# Mutating a nanobody against a single-stranded DNA-binding protein

The surface covered by this nanobody lay on the single-stranded DNA-binding protein of Acidocella. It comprised several strands, their neighbouring loops and a stretch near the C-terminus, with a mixture of charged and nonpolar side chains.

Target sequence: MADINQVELMGRLGSDAEIRTTQSGRDVASFSIATDTGWYDKDKGEWRKNLHWHKIVTFQPGLIGVLRDKGKKGVRVIVNGELSYRAWRKDGETTDRSEAEIIVGNDGGINFIDRDRAEPA

Starting nanobody: QVQLVESGGGPVEAGGSLRLSCAASGRLFSDDFMAWFRQAPGKEREFLSVLPLSESKASIADSVKGRFTMSRDPAKITVYLQMNGLKPEDTAVYYCAAGWWPDDEDYVKPSDVDDWGQGTQVTVSS

The two are predicted to dock like this:
């Protein structure tokens, strides 16, 4: 039995998805989504944003194809993937830095939320 | 892609009023914004007002606060700019805008705009 590593996010793309080709010739797509899980601050009598940015990465050719077409700034998506930490090193430093990414593989997905012209009543 | 069509512009005498309308068609989320900008000849587009579609109260630029108000028809995606006390320096092409940005405040930069209308001319004579 495998352990569980599952992340589900719903948010909007901050910019168009970026598609690159790796050294081995595999394509990879990446984008960031913003999530806002704000709350009401009773002490100040105001709504407070709780904004976070999340980096999404996929090597799945089918998803890359969809992202090339539909992965535009402001699109709302539901992402199901796996939390991963990528190590990297800033020039001149001897210790690695770590950044979280959400990897969308075969067991996950990216679902695009379409909408009509929506005006809340 | 959202299509935006402005109307209500035209000539007006100083001290007069105009009400601009912008009808939107296409796909929008409730947390998209609509906004008004203007551009005088030889100048950059100037922010006037913004209204997130989930809210009922617009933010208005200080330069026109007290004279301009922005509102929305709650039944459809149409926004208005009521312009009172018009002055010759208000002469410009007025643009409707739509877009989204997660760090929105009471101001929108032109680079935050995803879709622009074609503009409507307002000319204020002395």

All structures and binding effects here were predicted by computation, and none is an experimental finding. Residues are numbered sequentially along each chain, not by an antibody scheme. Each mutant was made from, and compared with, the best design so far, called the incumbent.

## 1. Phe29→Pro

The predicted affinity conferred by Phe29→Pro, in CDR1, trailed that of the starting design. Neither molecule could be placed reliably on the target, so contacts could not explain the decline.

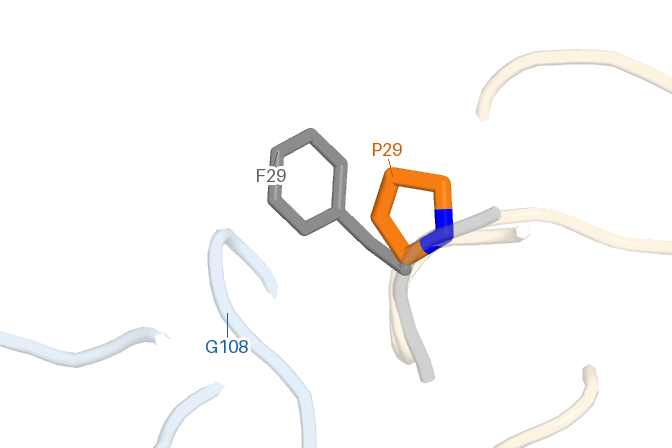
Phe29→Pro near target Gly108, with the old binder overlaid on the new pose (old side chain gray, new orange, target blue). Dashes in these pictures mark polar contacts in a single prediction; the discussion ignores those that don't recur across predictions.

## 2. Ser30→Tyr + Pro102→Leu

Ser30→Tyr + Pro102→Leu, in CDR1 and CDR3, weakened predicted binding. Both added bulk, but the pose remained uncertain and neither could be blamed individually.

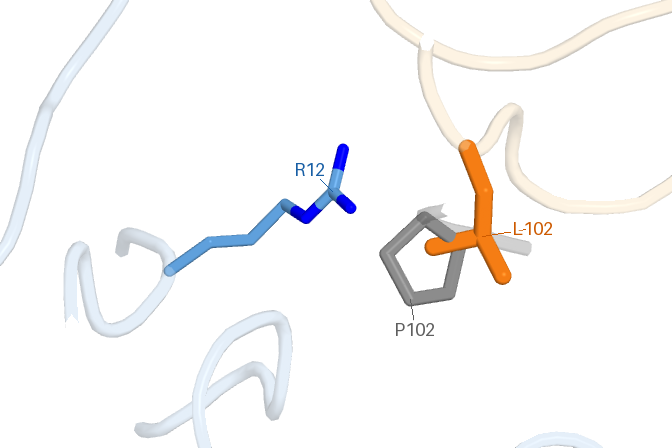
Pro102→Leu near target Arg12, with the old binder overlaid on the new pose.

## 3. Gly26→Asn

Relative to the incumbent, Gly26→Asn probably bound better in the model, and it was carried forward. A well-defined pose emerged, with this CDR1 asparagine against target Arg115. Replacing a flexible glycine may also have steadied the loop.

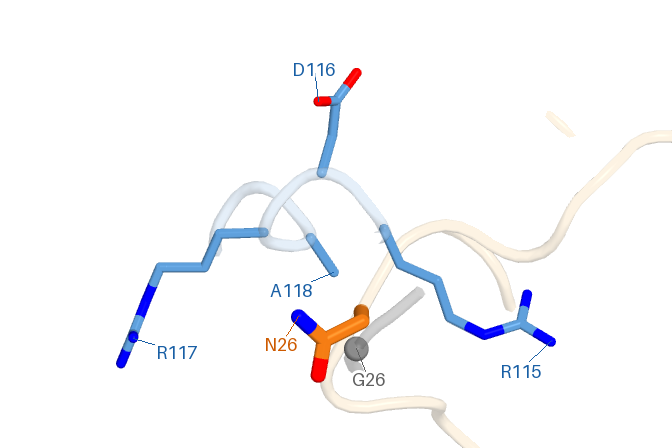
Gly26→Asn beside target Arg115 to Ala118, with the old binder overlaid on the new pose.

## 4. Arg27→Gly

Computed binding strength for Arg27→Gly seemed level with the incumbent, which stayed. Binder Arg27 had rested on target Asp116, their backbones hydrogen-bonded. Glycine only grazed target Arg115, which binder Asn26 no longer leaned on. The arginine was apparently dispensable.

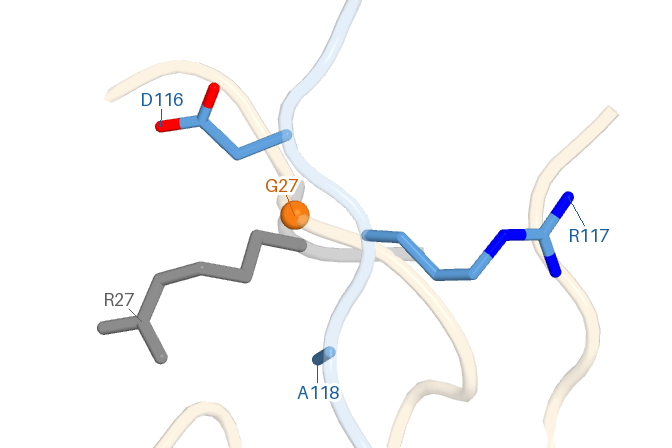
Arg27→Gly beside target Asp116, Arg117 and Ala118.

## 5. Phe29→Trp

The predicted affinity conferred by Phe29→Trp exceeded the incumbent's, and the mutation was kept. Both rings lay against target Arg12, Arg76 and Arg115, but the larger, more electron-rich indole plausibly made better cation–π interactions. Target Arg115 also gained a backbone hydrogen bond from binder Arg27 while losing contact with binder Asn26.

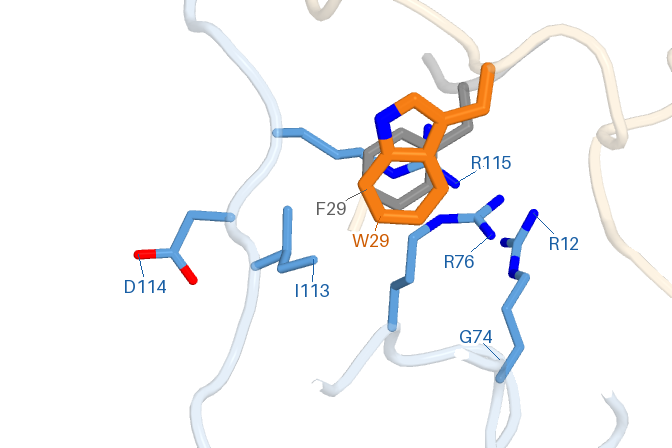
Phe29→Trp among target Arg12, Arg76, Ile113 and Arg115.

## 6. Asp112→Tyr

Asp112→Tyr, in CDR3, greatly weakened predicted binding. The aspartate had merely brushed target Lys73, yet the mutant had no dependable pose. So faint a contact explained little, though added bulk may have been the problem.

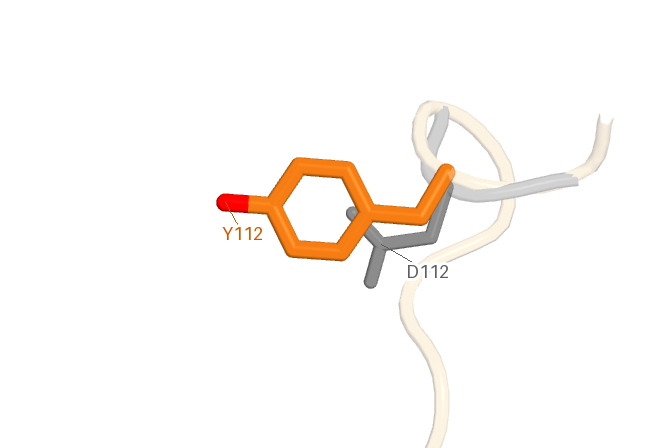
Asp112→Tyr overlaid on the earlier pose, with no target residue close enough to draw.

## 7. Arg27→Lys + Asp112→Asn

Arg27→Lys + Asp112→Asn was predicted to bind about as well as the incumbent and was set aside. Lysine gave up the arginine's backbone hydrogen bonds and its salt bridge to target Asp116, and binder Trp100 left target Gly14. New contacts from binder Trp29 and Ser30 to target Glu119 may have compensated. Binder Asn112 still skimmed target Lys73, suggesting that size mattered more than charge there.

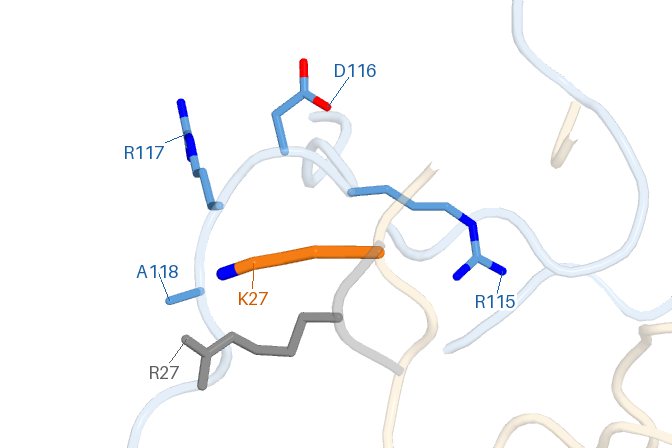
Arg27→Lys beside target Arg115 to Ala118.

## 8. Arg27→Glu + Asp114→Thr

Modelled binding strength for Arg27→Glu + Asp114→Thr seemed higher than for the incumbent, and both mutations were retained. Glutamate preserved the backbone hydrogen bonds but put a like charge beside target Asp116. In CDR3, threonine replaced a salt bridge to target Lys73 with simple packing, and that lysine's backbone partner switched from binder Trp100 to Ser111. Binder Asn26 returned to target Arg115. The prediction thus improved despite lost salt bridges, and neither mutation could be credited alone.

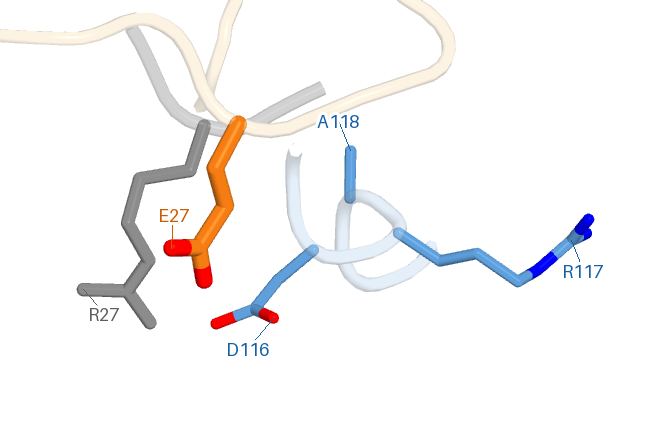
Arg27→Glu beside target Asp116, Arg117 and Ala118.

## 9. Asp32→Gly

The predicted affinity conferred by Asp32→Gly trailed the incumbent's by a wide margin. This CDR1 aspartate had formed salt bridges with target Arg12 and Arg115, and without it the pose became uncertain. Its carboxylate probably anchored the loop on the arginine cluster.

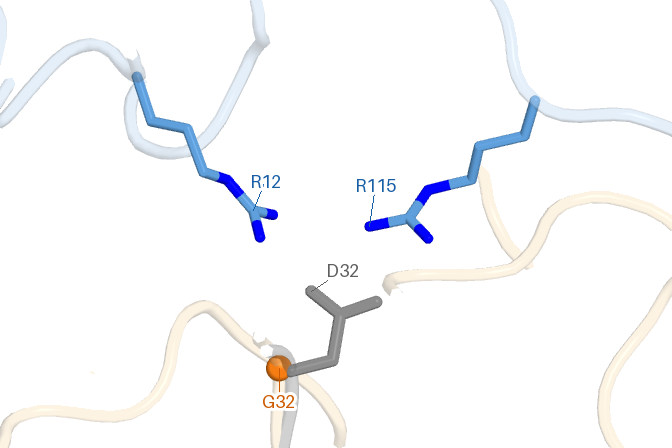
Asp32→Gly overlaid on the earlier pose, near target Arg12 and Arg115.

## 10. Trp101→Ser

Trp101→Ser, in CDR3, left predicted binding essentially as it was, and the incumbent stood. A glancing contact with target Lys73 gave way to one with Lys49, so the large ring had probably contributed little. Binder Trp100, Asp104 and Thr114 lost interactions with target Gly74, Lys49 and Lys73, respectively, at no evident cost.

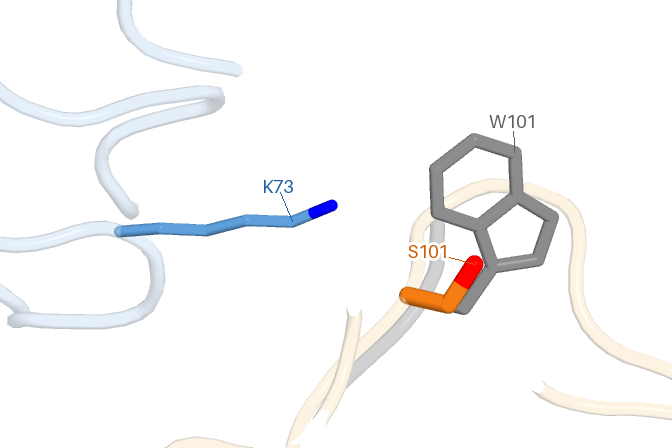
Trp101→Ser near target Lys73.

## 11. Leu28→Phe

Relative to the incumbent, Leu28→Phe was expected to bind far worse. Both side chains made only marginal target contact, but binder Glu27 lost its backbone hydrogen bond to target Arg115, and binder Asp104 its salt bridge to target Lys49. The ring may have distorted CDR1, though the contacts hardly explained so large a drop.

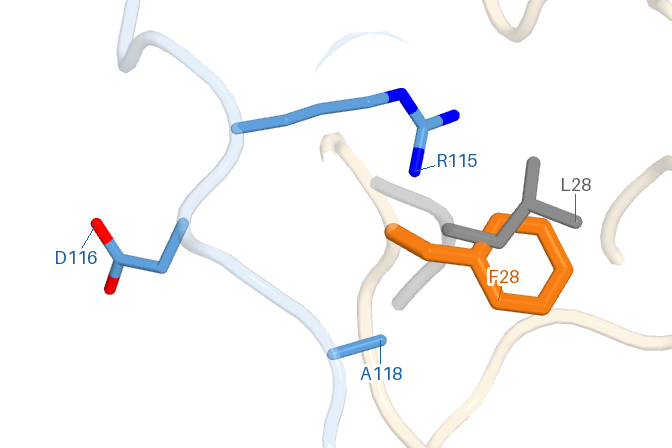
Leu28→Phe near target Arg115, Asp116 and Ala118.

## 12. Pro110→Arg

Computed binding strength for Pro110→Arg seemed level with the incumbent, so it was not adopted. Neither residue at this CDR3 position engaged the target consistently. A new contact between framework Ile77 and target Ala118 brought no apparent benefit.

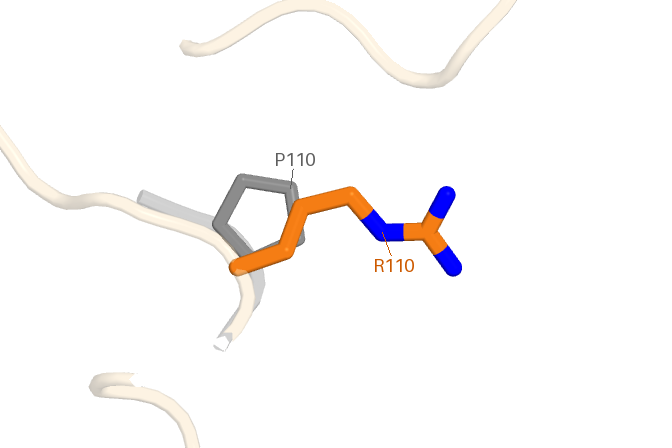
Pro110→Arg, with no target residue close enough to draw.

## 13. Ser111→Asp

The predicted affinity conferred by Ser111→Asp roughly equalled that of the incumbent, which remained. Both CDR3 residues hydrogen-bonded to target Lys73 through the backbone, which probably made the side chain unimportant.

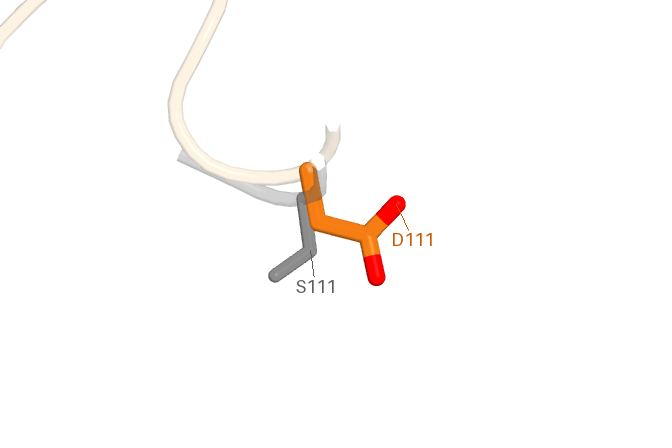
Ser111→Asp, with no target residue within drawing range.

## 14. Glu27→Asp + Pro102→Gly + Ser111→Pro + Thr114→Asp

Together, Glu27→Asp + Pro102→Gly + Ser111→Pro + Thr114→Asp weakened modelled binding. Binder position 27 kept its backbone bonds, but 102 lost its snug fit against target Leu51 and Trp53, and 111 its hydrogen bond to target Lys73. Binder Asp114 regained its salt bridge to that lysine, and other CDR3 contacts rearranged. Removing one proline and adding another may have reshaped the loop, but no single cause was isolated.

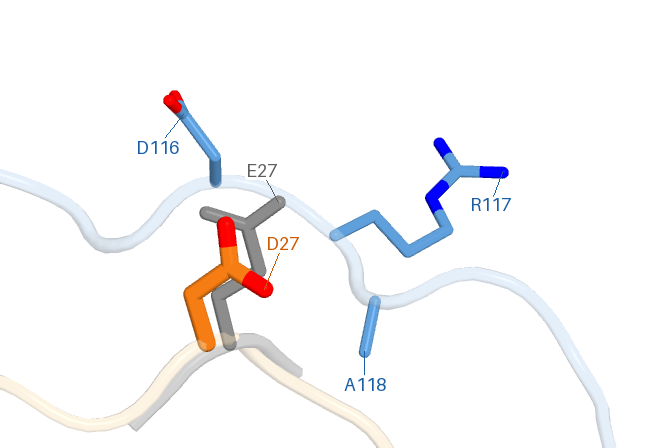
Glu27→Asp beside target Asp116, Arg117 and Ala118.

## 15. Glu27→Tyr + Glu55→Ser + Trp101→Ser + Pro110→Arg

Glu27→Tyr + Glu55→Ser + Trp101→Ser + Pro110→Arg probably bound better in the model and became the incumbent. Tyrosine kept the backbone pairing with target Asp116, removed the like charge, and lay along target Asp116, Arg117 and Ala118. Binder Ser101 and Asp103 gained backbone hydrogen bonds to target Lys49, while binder Pro102, Asp104 and Thr114 lost some contact. Ser55, in CDR2, and Arg110 had no lasting target partner. Tyrosine was a plausible contributor, since the mutations at 101 and 110 had been neutral singly, but it was never tested alone.

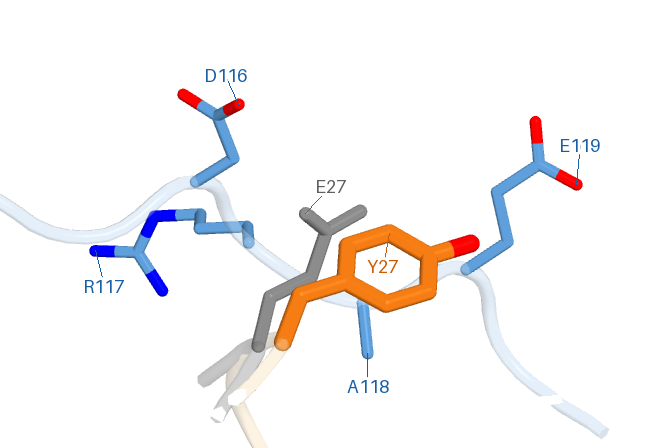
Glu27→Tyr beside target Asp116 to Glu119.

## 16. Thr114→Glu

Predicted binding strength for Thr114→Glu seemed lower than for the incumbent. Threonine had only brushed target Lys73, whereas glutamate met target Gly74 and formed salt bridges with Arg12 and Arg115. These gains did not explain the decline. Perhaps desolvating another carboxylate cost more than it returned.

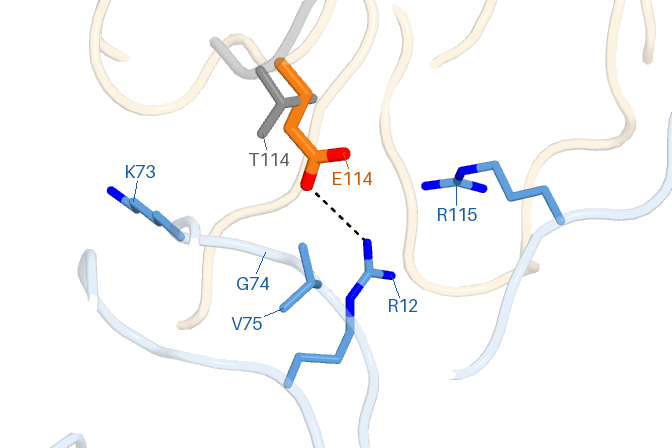
Thr114→Glu among target Arg12, Lys73, Gly74 and Arg115.

## 17. Asn26→Ile + Leu28→Phe + Asp31→Trp + Ser101→Leu

The computed affinity conferred by Asn26→Ile + Leu28→Phe + Asp31→Trp + Ser101→Leu fell far below the incumbent's, and the pose became unreliable. Binder Asn26 had hydrogen-bonded to the backbone of target Asp116, and binder Asp31 had formed salt bridges with target Arg12 and Arg76. Their hydrophobic replacements were ill suited to those roles, although Leu28→Phe, already damaging alone, might have sufficed.

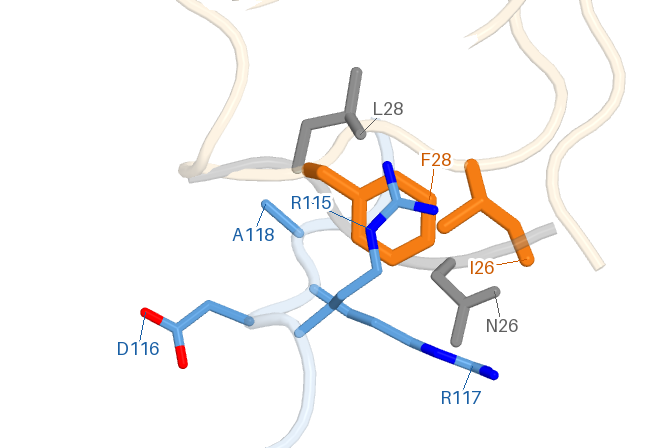
Asn26→Ile + Leu28→Phe beside target Arg115 to Ala118.

## 18. Asp103→Leu

Asp103→Leu, in CDR3, sharply weakened predicted binding. Leucine settled against target Trp53, but the backbone hydrogen bonds from binder positions 101 and 103 to target Lys49 vanished, as did binder Asn26's contact with target Arg117. The aspartate may have held the loop in register beside the positive lysine.

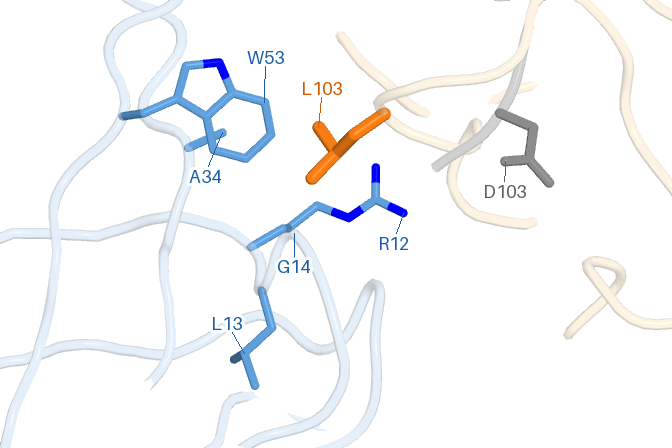
Asp103→Leu near target Arg12, Gly14, Ala34 and Trp53, with the old binder overlaid on the new pose.

## What this target wants from a binder

The best design was mutant 15, predicted to bind far better than the start. It carried Gly26→Asn + Arg27→Tyr + Phe29→Trp + Glu55→Ser + Trp101→Ser + Pro110→Arg + Asp114→Thr.

Final nanobody: QVQLVESGGGPVEAGGSLRLSCAASNYLWSDDFMAWFRQAPGKEREFLSVLPLSSSKASIADSVKGRFTMSRDPAKITVYLQMNGLKPEDTAVYYCAAGWSPDDEDYVKRSDVTDWGQGTQVTVSS

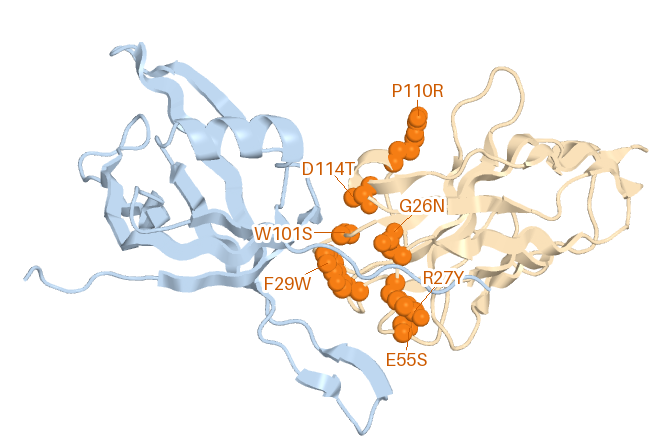
The final complex, with the target pale blue, the binder pale orange and side chains differing from the start as orange spheres.

The predictions favored a CDR1 that met target Arg12, Arg76 and Arg115 with a large aromatic ring at 29 and carboxylates at 31 and 32. Binder Asn26 and Tyr27 followed the target's C-terminal stretch, hydrogen-bonding to its backbone. Single mutations supported Asn26, Trp29 and Asp32 most directly.

In CDR3, the favored design set Trp100 against target Arg12, Gly14 and Ala34, Pro102 against target Trp53, Asp103 beside target Lys49, and Asp112 in a salt bridge with target Lys73. Binder positions 101, 110 and 111 tolerated the single changes tried.

The predictions disfavored aromatic bulk at binder positions 28 and 112, loss of the aspartates at 32 and 103, and glutamate at 114, where extra salt bridges came with weaker modelled binding.